# A minibinder on the helical face of a DUF1311 protein

The surface this binder covers is an almost entirely helical face of a DUF1311 domain-containing protein from Cyanobacteriota. Aromatic and aliphatic side chains lie among acidic and basic ones, offering both nonpolar packing and charge pairing to the 68-residue minibinder.

Target sequence: MQANSANSSSQSNPRSGAIDCSNPQTQQEMNQCAAQGYENADRELQAMYQQMQGQMSDNARSQLETAQKEWVEFRTAECHLEAKANEGGSMYPTVLYRCMERVTRDRMKQLQEQVNVKRQIVN

Starting binder sequence: EVAELLEEVGRTGDPTFRRWIDRNIALIRAYLENPGGSSISEEEVEEALRVLRAYRRFQRRLRQALRD

Predicted starting complex, target first:
């Protein structure tokens, strides 16, 4: 998203900054790093789904897409519950996105195990 | 019904999400066993139910997808 803040004079490029996420110094940097970690995990998960879907029948692909949508609802509800105590506070994005990354990476492990063990699904 | 939901998700053979599921089951059961005296809010229970219902739909759909 190419979005300047409403007061763009206070920030020149909020999404494209190369923040050193090994040592964030402010709450804003912690929030951005948490979001980046989640976005990276989500991108990796999406790539895994694309690879699986290319080898599936139309029916299996449709069912997997629906299952993933339900899993996204599970991720959202779980992480809102975990972040509930921080709702409205400055730490809320960090708590939320760290939860979302963790749940997303757990799903990636589950998918990887399924790919490693089960036989191919053929059209 | 809530009882059927808790039984179905509690029987999951999903080691990946077991701790998330068990925590939500425990939250709901703690609320139901001590209503009015629990520190758990009604909103938290509703969200925990939302978690478990979404998980149940996910598992049911995933099983269908993997059968094909």
């Amino acid at each position: 998203m190419q979005a300047n803040s409403a007061n763009s004079s206070s920030q020149s490029n909020p999404r494209s900054g190369a923040i050193d996420c090994s040592n964030p110094q402010t709450q804003q940097e912690m929030n951005q790093c948490a979001a980046q970690g989640y976005e990276n995990a989500d991108r990796e998960l999406q790539a895994m789904y694309q690879q699986m879907q290319g080898q599936m029948s139309d029916n299996a692909r449709s069912q997997l897409e629906t299952a993933q949508k339900e899993w996204v609802e599970f991720r959202t509800a779980e992480c809102h519950l975990e972040a509930k105590a921080n709702e409205g506070g400055s730490m809320y994005p960090t708590v939320l996105y760290r939860c979302m990354e963790r749940v997303t990476r757990d799903r990636m492990k589950q998918l990887q195990e399924q790919v490693n063990v089960k036989r191919q699904i053929v059209n | 019904e809530v009882a059927e939901l808790l039984e179905e998700v509690g029987r999951t053979g999903d080691p990946t999400f077991r701790r998330w599921i068990d925590r939500n089951i425990a939250l709901i059961r703690a609320y139901l066993e001590n209503p009015g005296g629990s520190s758990i809010s009604e909103e938290e229970v509703e969200e925990a139910l939302r978690v478990l219902r979404a998980y149940r739909r996910f598992q049911r759909r995933l099983r269908q997808a993997l059968r094909d």

All structures and outcomes here are computed rather than measured, with each substitution's effect inferred from how favorable the predicted interface looks.

At the start, a binder loop lies against target D106 and Q110, and binder helix 2 faces target E78. Helix 3 runs along the target from K84, past F74, to Q63. Each variant is made from, and compared with, the incumbent: the best design so far, initially the starting sequence.

## The binder's loop and helix 2

If you make F17L+R19Q in this binder, predicted binding to the target drops sharply. In the loop, F17 rests against target F74, D106, R107 and Q110, whereas leucine keeps only Q110. Q19, on helix 2, gains a hydrogen bond to target D106, but this apparently cannot offset the lost aromatic surface.

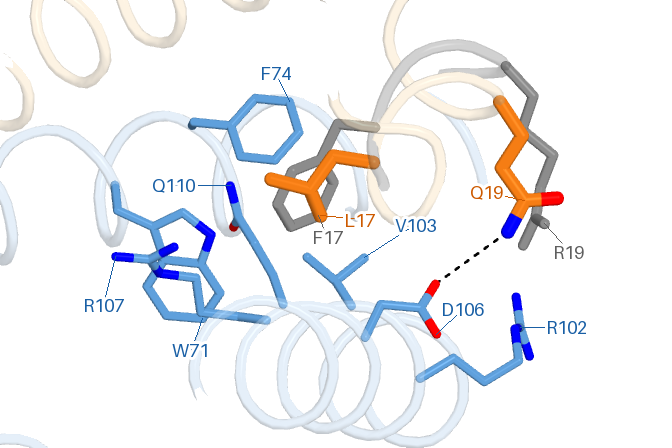
F17L+R19Q near target F74, D106, R107 and Q110, with old side chains in gray, new ones in orange and target residues in blue. Dashes in these pictures mark polar contacts in a single prediction; the text counts only contacts that most of the models share.

The N24Q+A48I variant may well bind the target far less tightly than the incumbent. N24 on helix 2 hydrogen-bonds to target E78, and A48 on helix 3 grazes target L81. Both replacements are larger and could crowd the interface, but the variant cannot be placed reliably enough to tell.

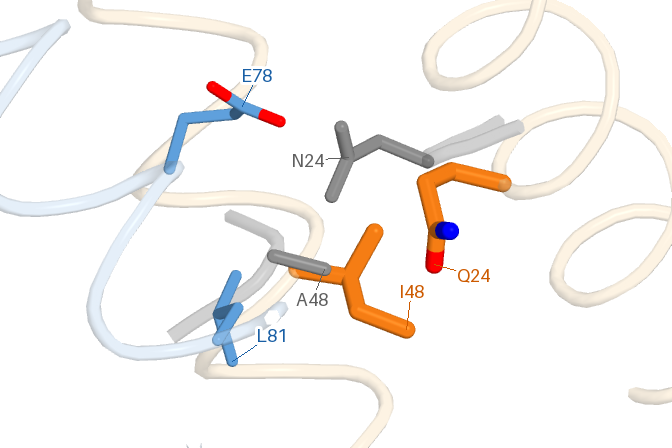
N24Q+A48I with target E78 and L81.

## The middle of the interface

Against the target, V51W+R57S is predicted to perform much worse than the incumbent. On helix 3, V51 nestles against target F74, A77 and E78, while R57 forms salt bridges with target E70 and E73. No dependable binding arrangement emerges. Tryptophan may be too bulky for the valine's place, and serine cannot supply the charge.

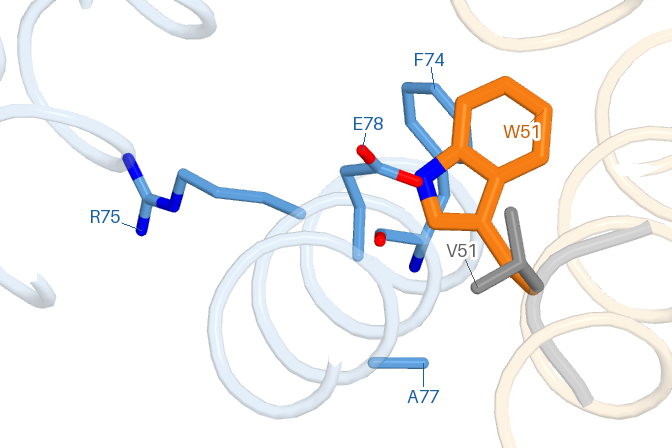
V51W, laid onto the earlier design's pose, with target F74, R75, A77 and E78.

F17R+A65L: a much worse binder, by prediction. R17 retains target F74 and pairs with D106, but gives up R107 and Q110. Near the end of helix 3, L65 keeps target Q63 and trades L64 for A60. Binder W20 also loses target R102 and V103, suggesting that the disturbance spreads into helix 2.

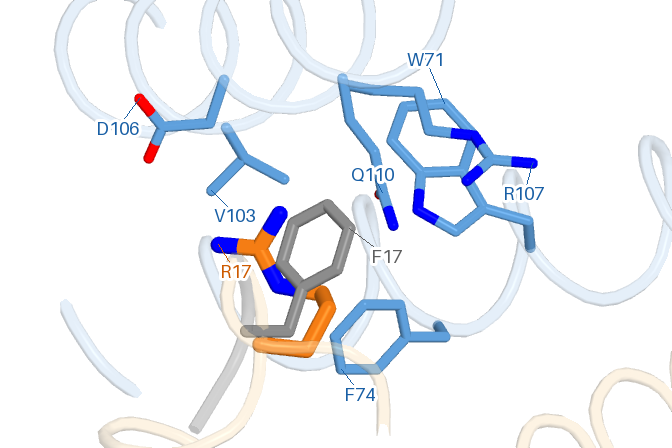
F17R with target F74, D106, R107 and Q110.

The R23E+F58E substitutions greatly reduce predicted affinity for the target. Reversing the charge at binder position 23 removes salt bridges to target E78 and E82. On helix 3, E58 stays against target E70, W71 and R107 and forms a salt bridge with R107, but loses A67. Burying a carboxylate in place of a ring may cost more than that pairing returns.

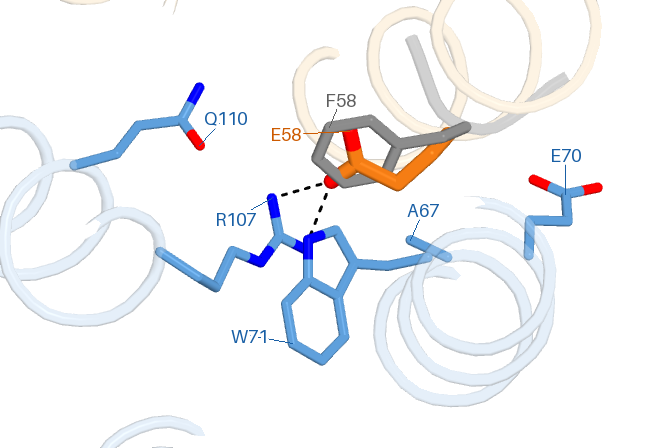
F58E with target A67, E70, W71 and R107.

## Around target L81 and K84, and back to the loop

If you make E43F, modelled binding falls steeply. E43, early in helix 3, both lies against target K84 and forms a salt bridge with it. Phenylalanine preserves the contact without the charge. Since nothing else is substituted, the result suggests that nonpolar packing cannot replace this ion pair.

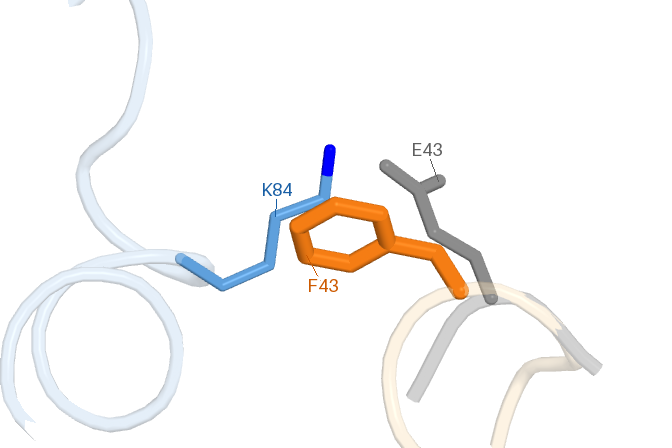
E43F beside target K84.

The V51K+R57E variant is expected to bind less tightly than the incumbent. Neither new side chain holds a steady target contact, and the binder shifts, with its T16 leaving target D106 and Q110 for V103. Lysine plausibly suits the valine's largely nonpolar site poorly, while E57 would face repulsion from target E70 and E73.

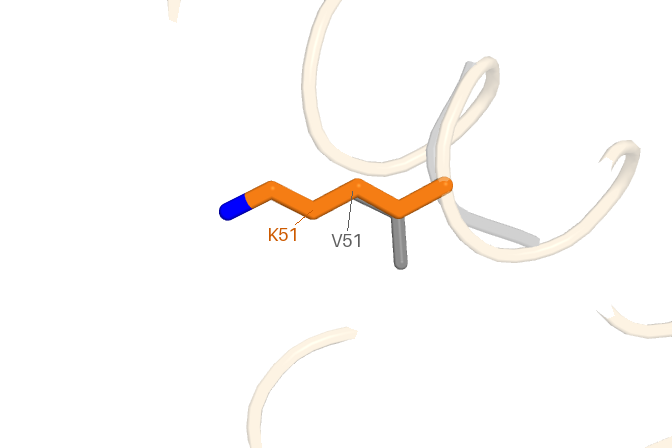
V51K, with the old binder laid onto the new pose and no target residue close enough to be drawn.

Against the target, L27V performs far worse than the incumbent in the prediction. L27 on helix 2 only brushes target L81, and the shorter valine makes no lasting contact. Binder E44 also loses L81. These modest changes hardly explain so large an effect; valine's lower helix propensity may contribute.

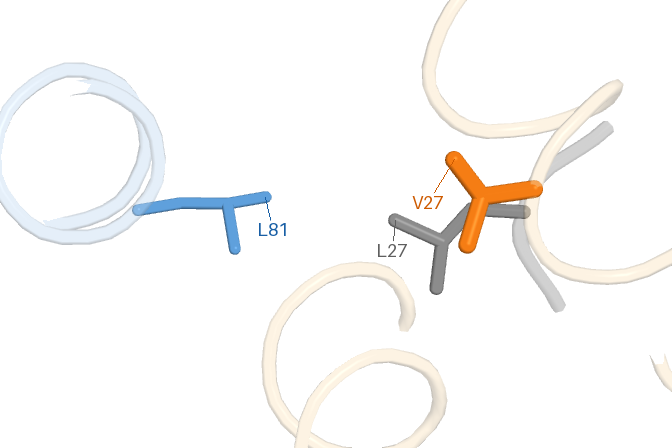
L27V near target L81.

F17V+E43R: a far worse predicted binder. Valine keeps none of the loop phenylalanine's contacts, and R43 loses target K84, whose positive charge it now shares. Separate parts of the interface let go together, so the cost cannot be divided between the substitutions.

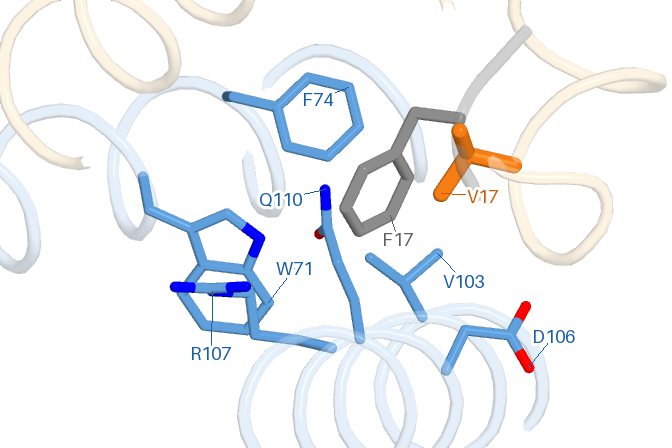
F17V with target F74, D106, R107 and Q110.

The E43Q substitution reduces computed affinity for the target. Glutamine has nearly the shape of glutamate but no charge, and it makes only a glancing contact with target K84. The penalty is milder than for phenylalanine, yet both results point to the salt bridge.

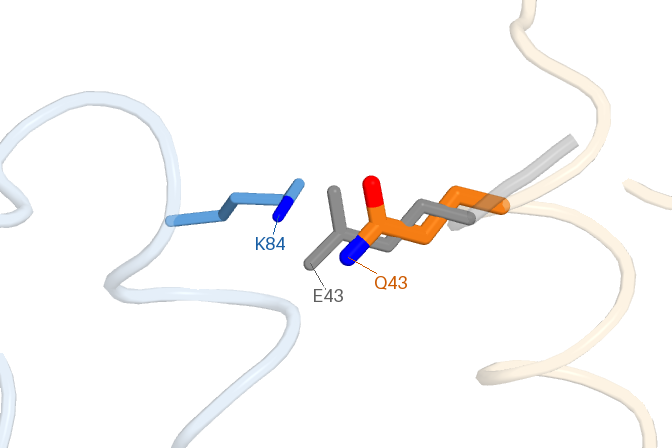
E43Q beside target K84.

If you make F17I+R23N, binding is expected to go down sharply. I17 retains only target F74, and the short, neutral N23 loses the salt bridges to target E78 and E82. Binder T16 moves from target D106 and Q110 toward F74 and V103, as though the loop resettles without its ring.

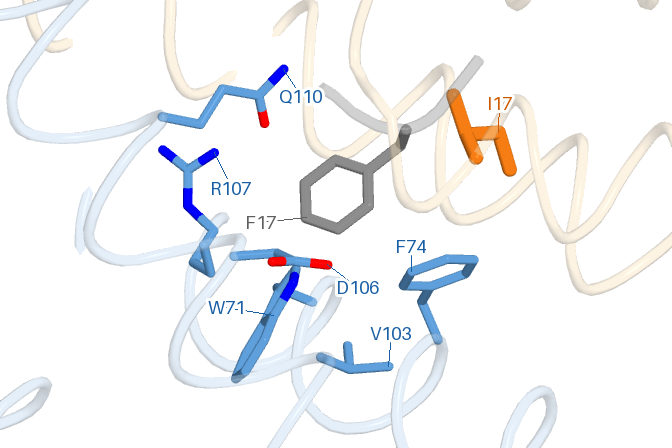
F17I with target F74, V103, D106, R107 and Q110.

## Along the binder's helix 3

The E44I+A65F variant may well bind the target more tightly than the incumbent. I44 keeps the contact with target L81, now pairing one nonpolar side chain with another. Where A65 touches only target Q63 and L64, F65 also reaches M56, A60 and K118, and makes a hydrogen bond involving the backbone with K118. Binder I21 gains target F74 as well. Broader nonpolar coverage is a plausible cause, though neither substitution is tested alone. Both carry forward in the new incumbent.

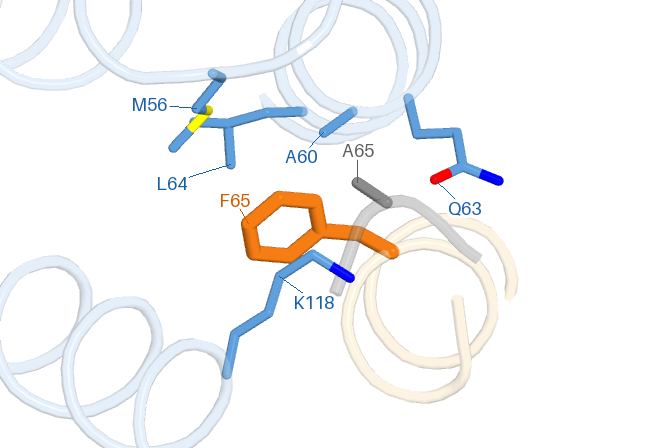
A65F with target M56, A60, Q63, L64 and K118.

Against the target, E43K+A54D is modelled to perform much worse than this incumbent, and its placement is uncertain. K43 would set a positive charge against target K84. Binder A54 fits against target E73 and F74, where aspartate would put a negative charge between an acid and an aromatic ring.

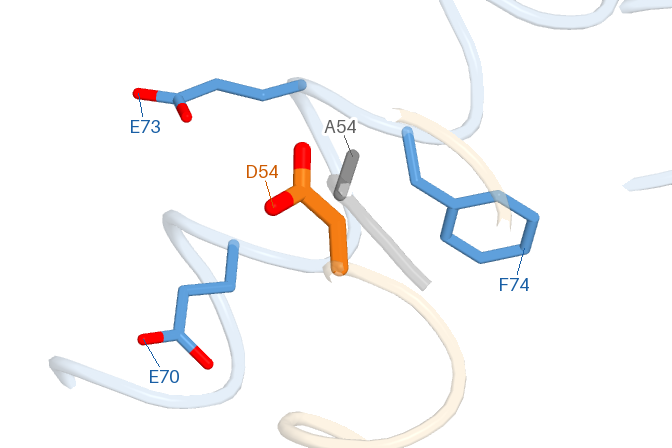
A54D with target E70, E73 and F74.

R57K+D68Y: a worse binder, as computed. K57 still touches target E70 but loses the salt bridges to E70 and E73. At the binder's C terminus, D68 skims target Q63 and K118, and tyrosine skims only Q63. Arginine's reach and broad guanidinium group may matter beyond its charge, although D68Y could share the cost.

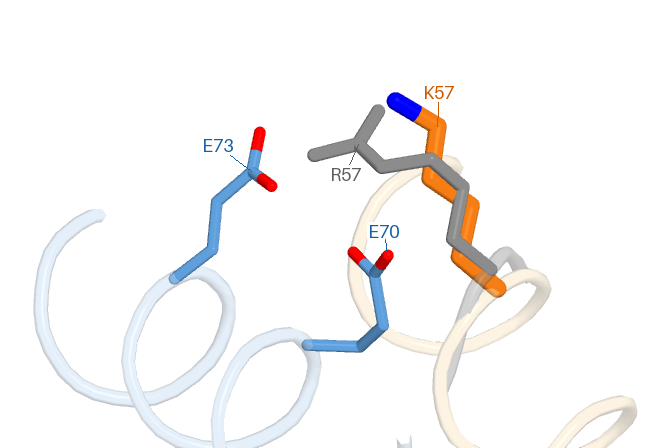
R57K with target E70 and E73.

The R57L+F58S substitutions sharply reduce predicted affinity. Leucine cannot pair with target E70 and E73, and serine is too small to replace the ring lying against target A67, E70, W71 and R107. The modelling finds no trustworthy pose, consistent with weakening neighboring anchors at once.

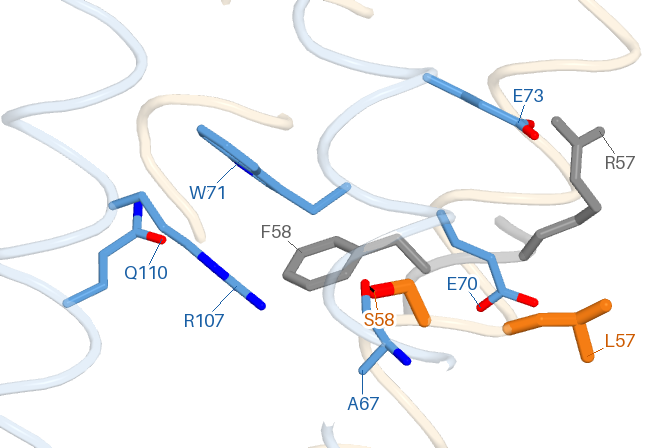
R57L+F58S with target A67, E70, W71, E73 and R107.

If you make E43N+A54D, predicted binding declines severely. Again the binder has no convincing position on the target. Asparagine lacks the charge to pair with target K84, and aspartate again faces target E73 and F74. Because substitutions at position 43 are costly by themselves, neither A54D variant isolates the aspartate's effect.

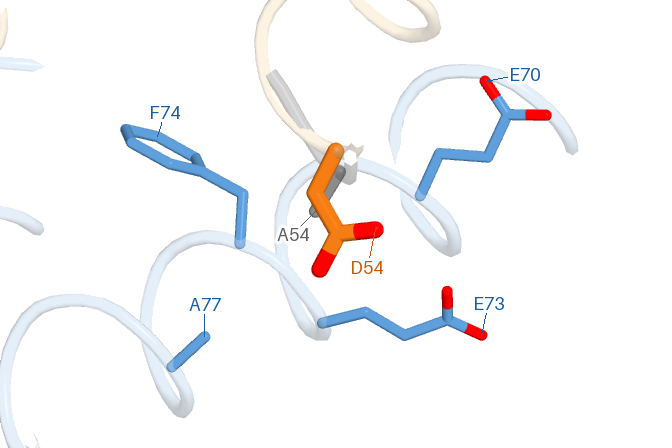
A54D with target E70, E73, F74 and A77.

Taken alone, A48K may well leave the binder holding far less tightly than the incumbent. Lysine makes fuller contact with target L81 than alanine does, but binder W20 loses target R102 and V103, and binder I21 loses F74. The long side chain may disturb how helix 2 sits, so that a local gain costs packing elsewhere.

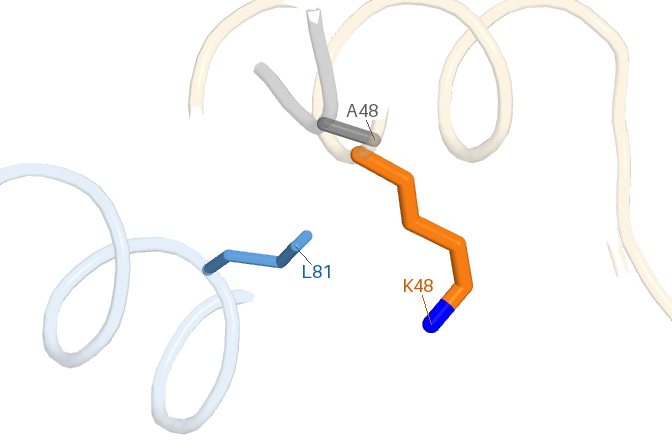
A48K beside target L81.

## Helix 2 opposite target E78

Against the target, R23K is predicted to perform on par with the incumbent. Lysine preserves the salt bridges to target E78 and E82, suggesting that either long, positive side chain serves here. The incumbent keeps R23.

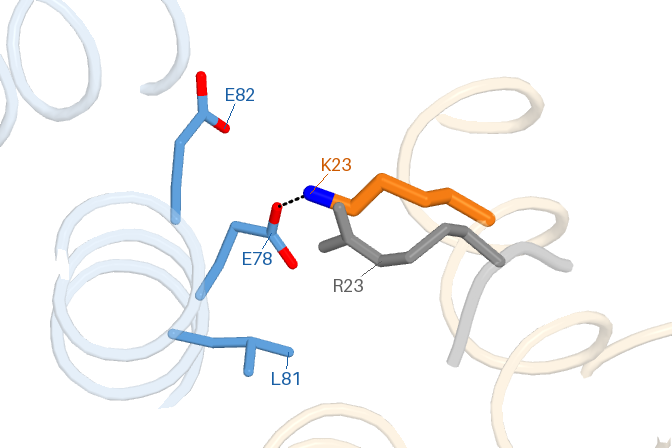
R23K with target E78, L81 and E82.

W20Y: a better binder, according to the prediction. W20 lies against target E78, R102 and V103. Tyrosine keeps the E78 and V103 packing, adds F74, and hydrogen-bonds to R102 and D106. Its ring and hydroxyl seem well matched to a nonpolar patch with a charged rim. Although binder I21 loses target F74 and F65 no longer lies against target K118, this variant becomes the incumbent.

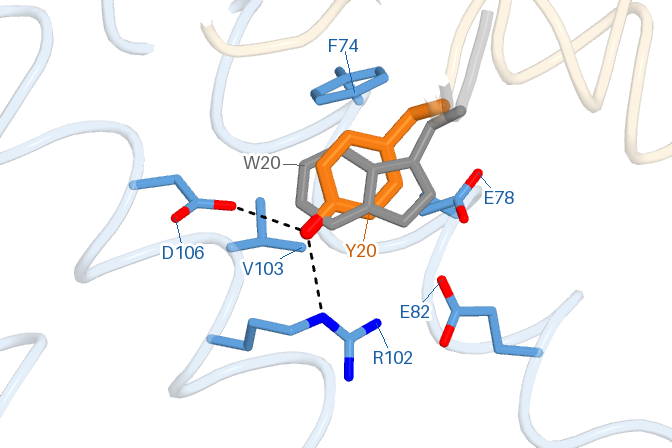
W20Y with target F74, E78, R102, V103 and D106.

## The assembled interface

The best design overall carries W20Y+E44I+A65F. It is predicted to bind better than the starting design, and its interface is modelled with confidence.

Final binder sequence: EVAELLEEVGRTGDPTFRRYIDRNIALIRAYLENPGGSSISEEIVEEALRVLRAYRRFQRRLRQFLRD

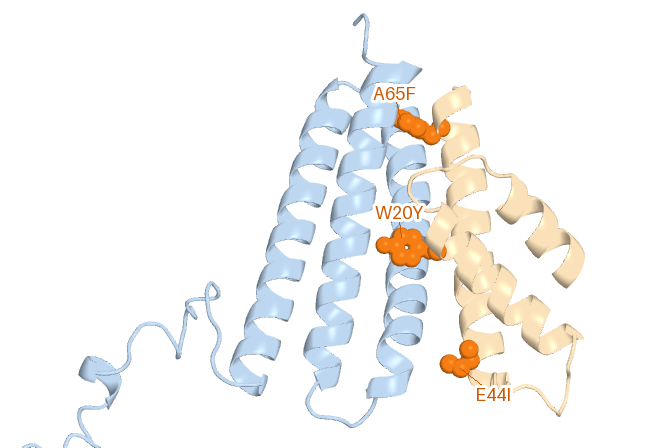
The whole final complex, with the target pale blue, the binder pale orange and side chains that differ from the start as orange spheres.

## What the target wants from a binder

The predictions favor aromatic side chains spread along the interface. Binder F17 covers target W71, F74, D106, R107 and Q110, while F58 lies against target A67, E70, W71 and R107. Every variant replacing either does badly, though each also carries another substitution. Tyrosine is preferred over tryptophan at position 20, where it combines packing with hydrogen bonding. F65 against target M56 and L64 and I44 against target L81 are favored as a pair.

They also favor complementary charges around that packing: glutamate at binder position 43 for target K84, arginine or lysine at 23 for target E78, and probably arginine at 57 for target E70 and E73. Compact, nonpolar side chains appear to suit binder positions 48, 51 and 54, with leucine retained at 27 and asparagine at 24 for its hydrogen bond to target E78.

The changes to avoid, on these predictions, are removing or reversing those charges, trading F17 or F58 for nonaromatic residues, and putting bulk or charge at the compact positions. A new salt bridge or hydrogen bond is no assurance of a gain when the surrounding packing is lost.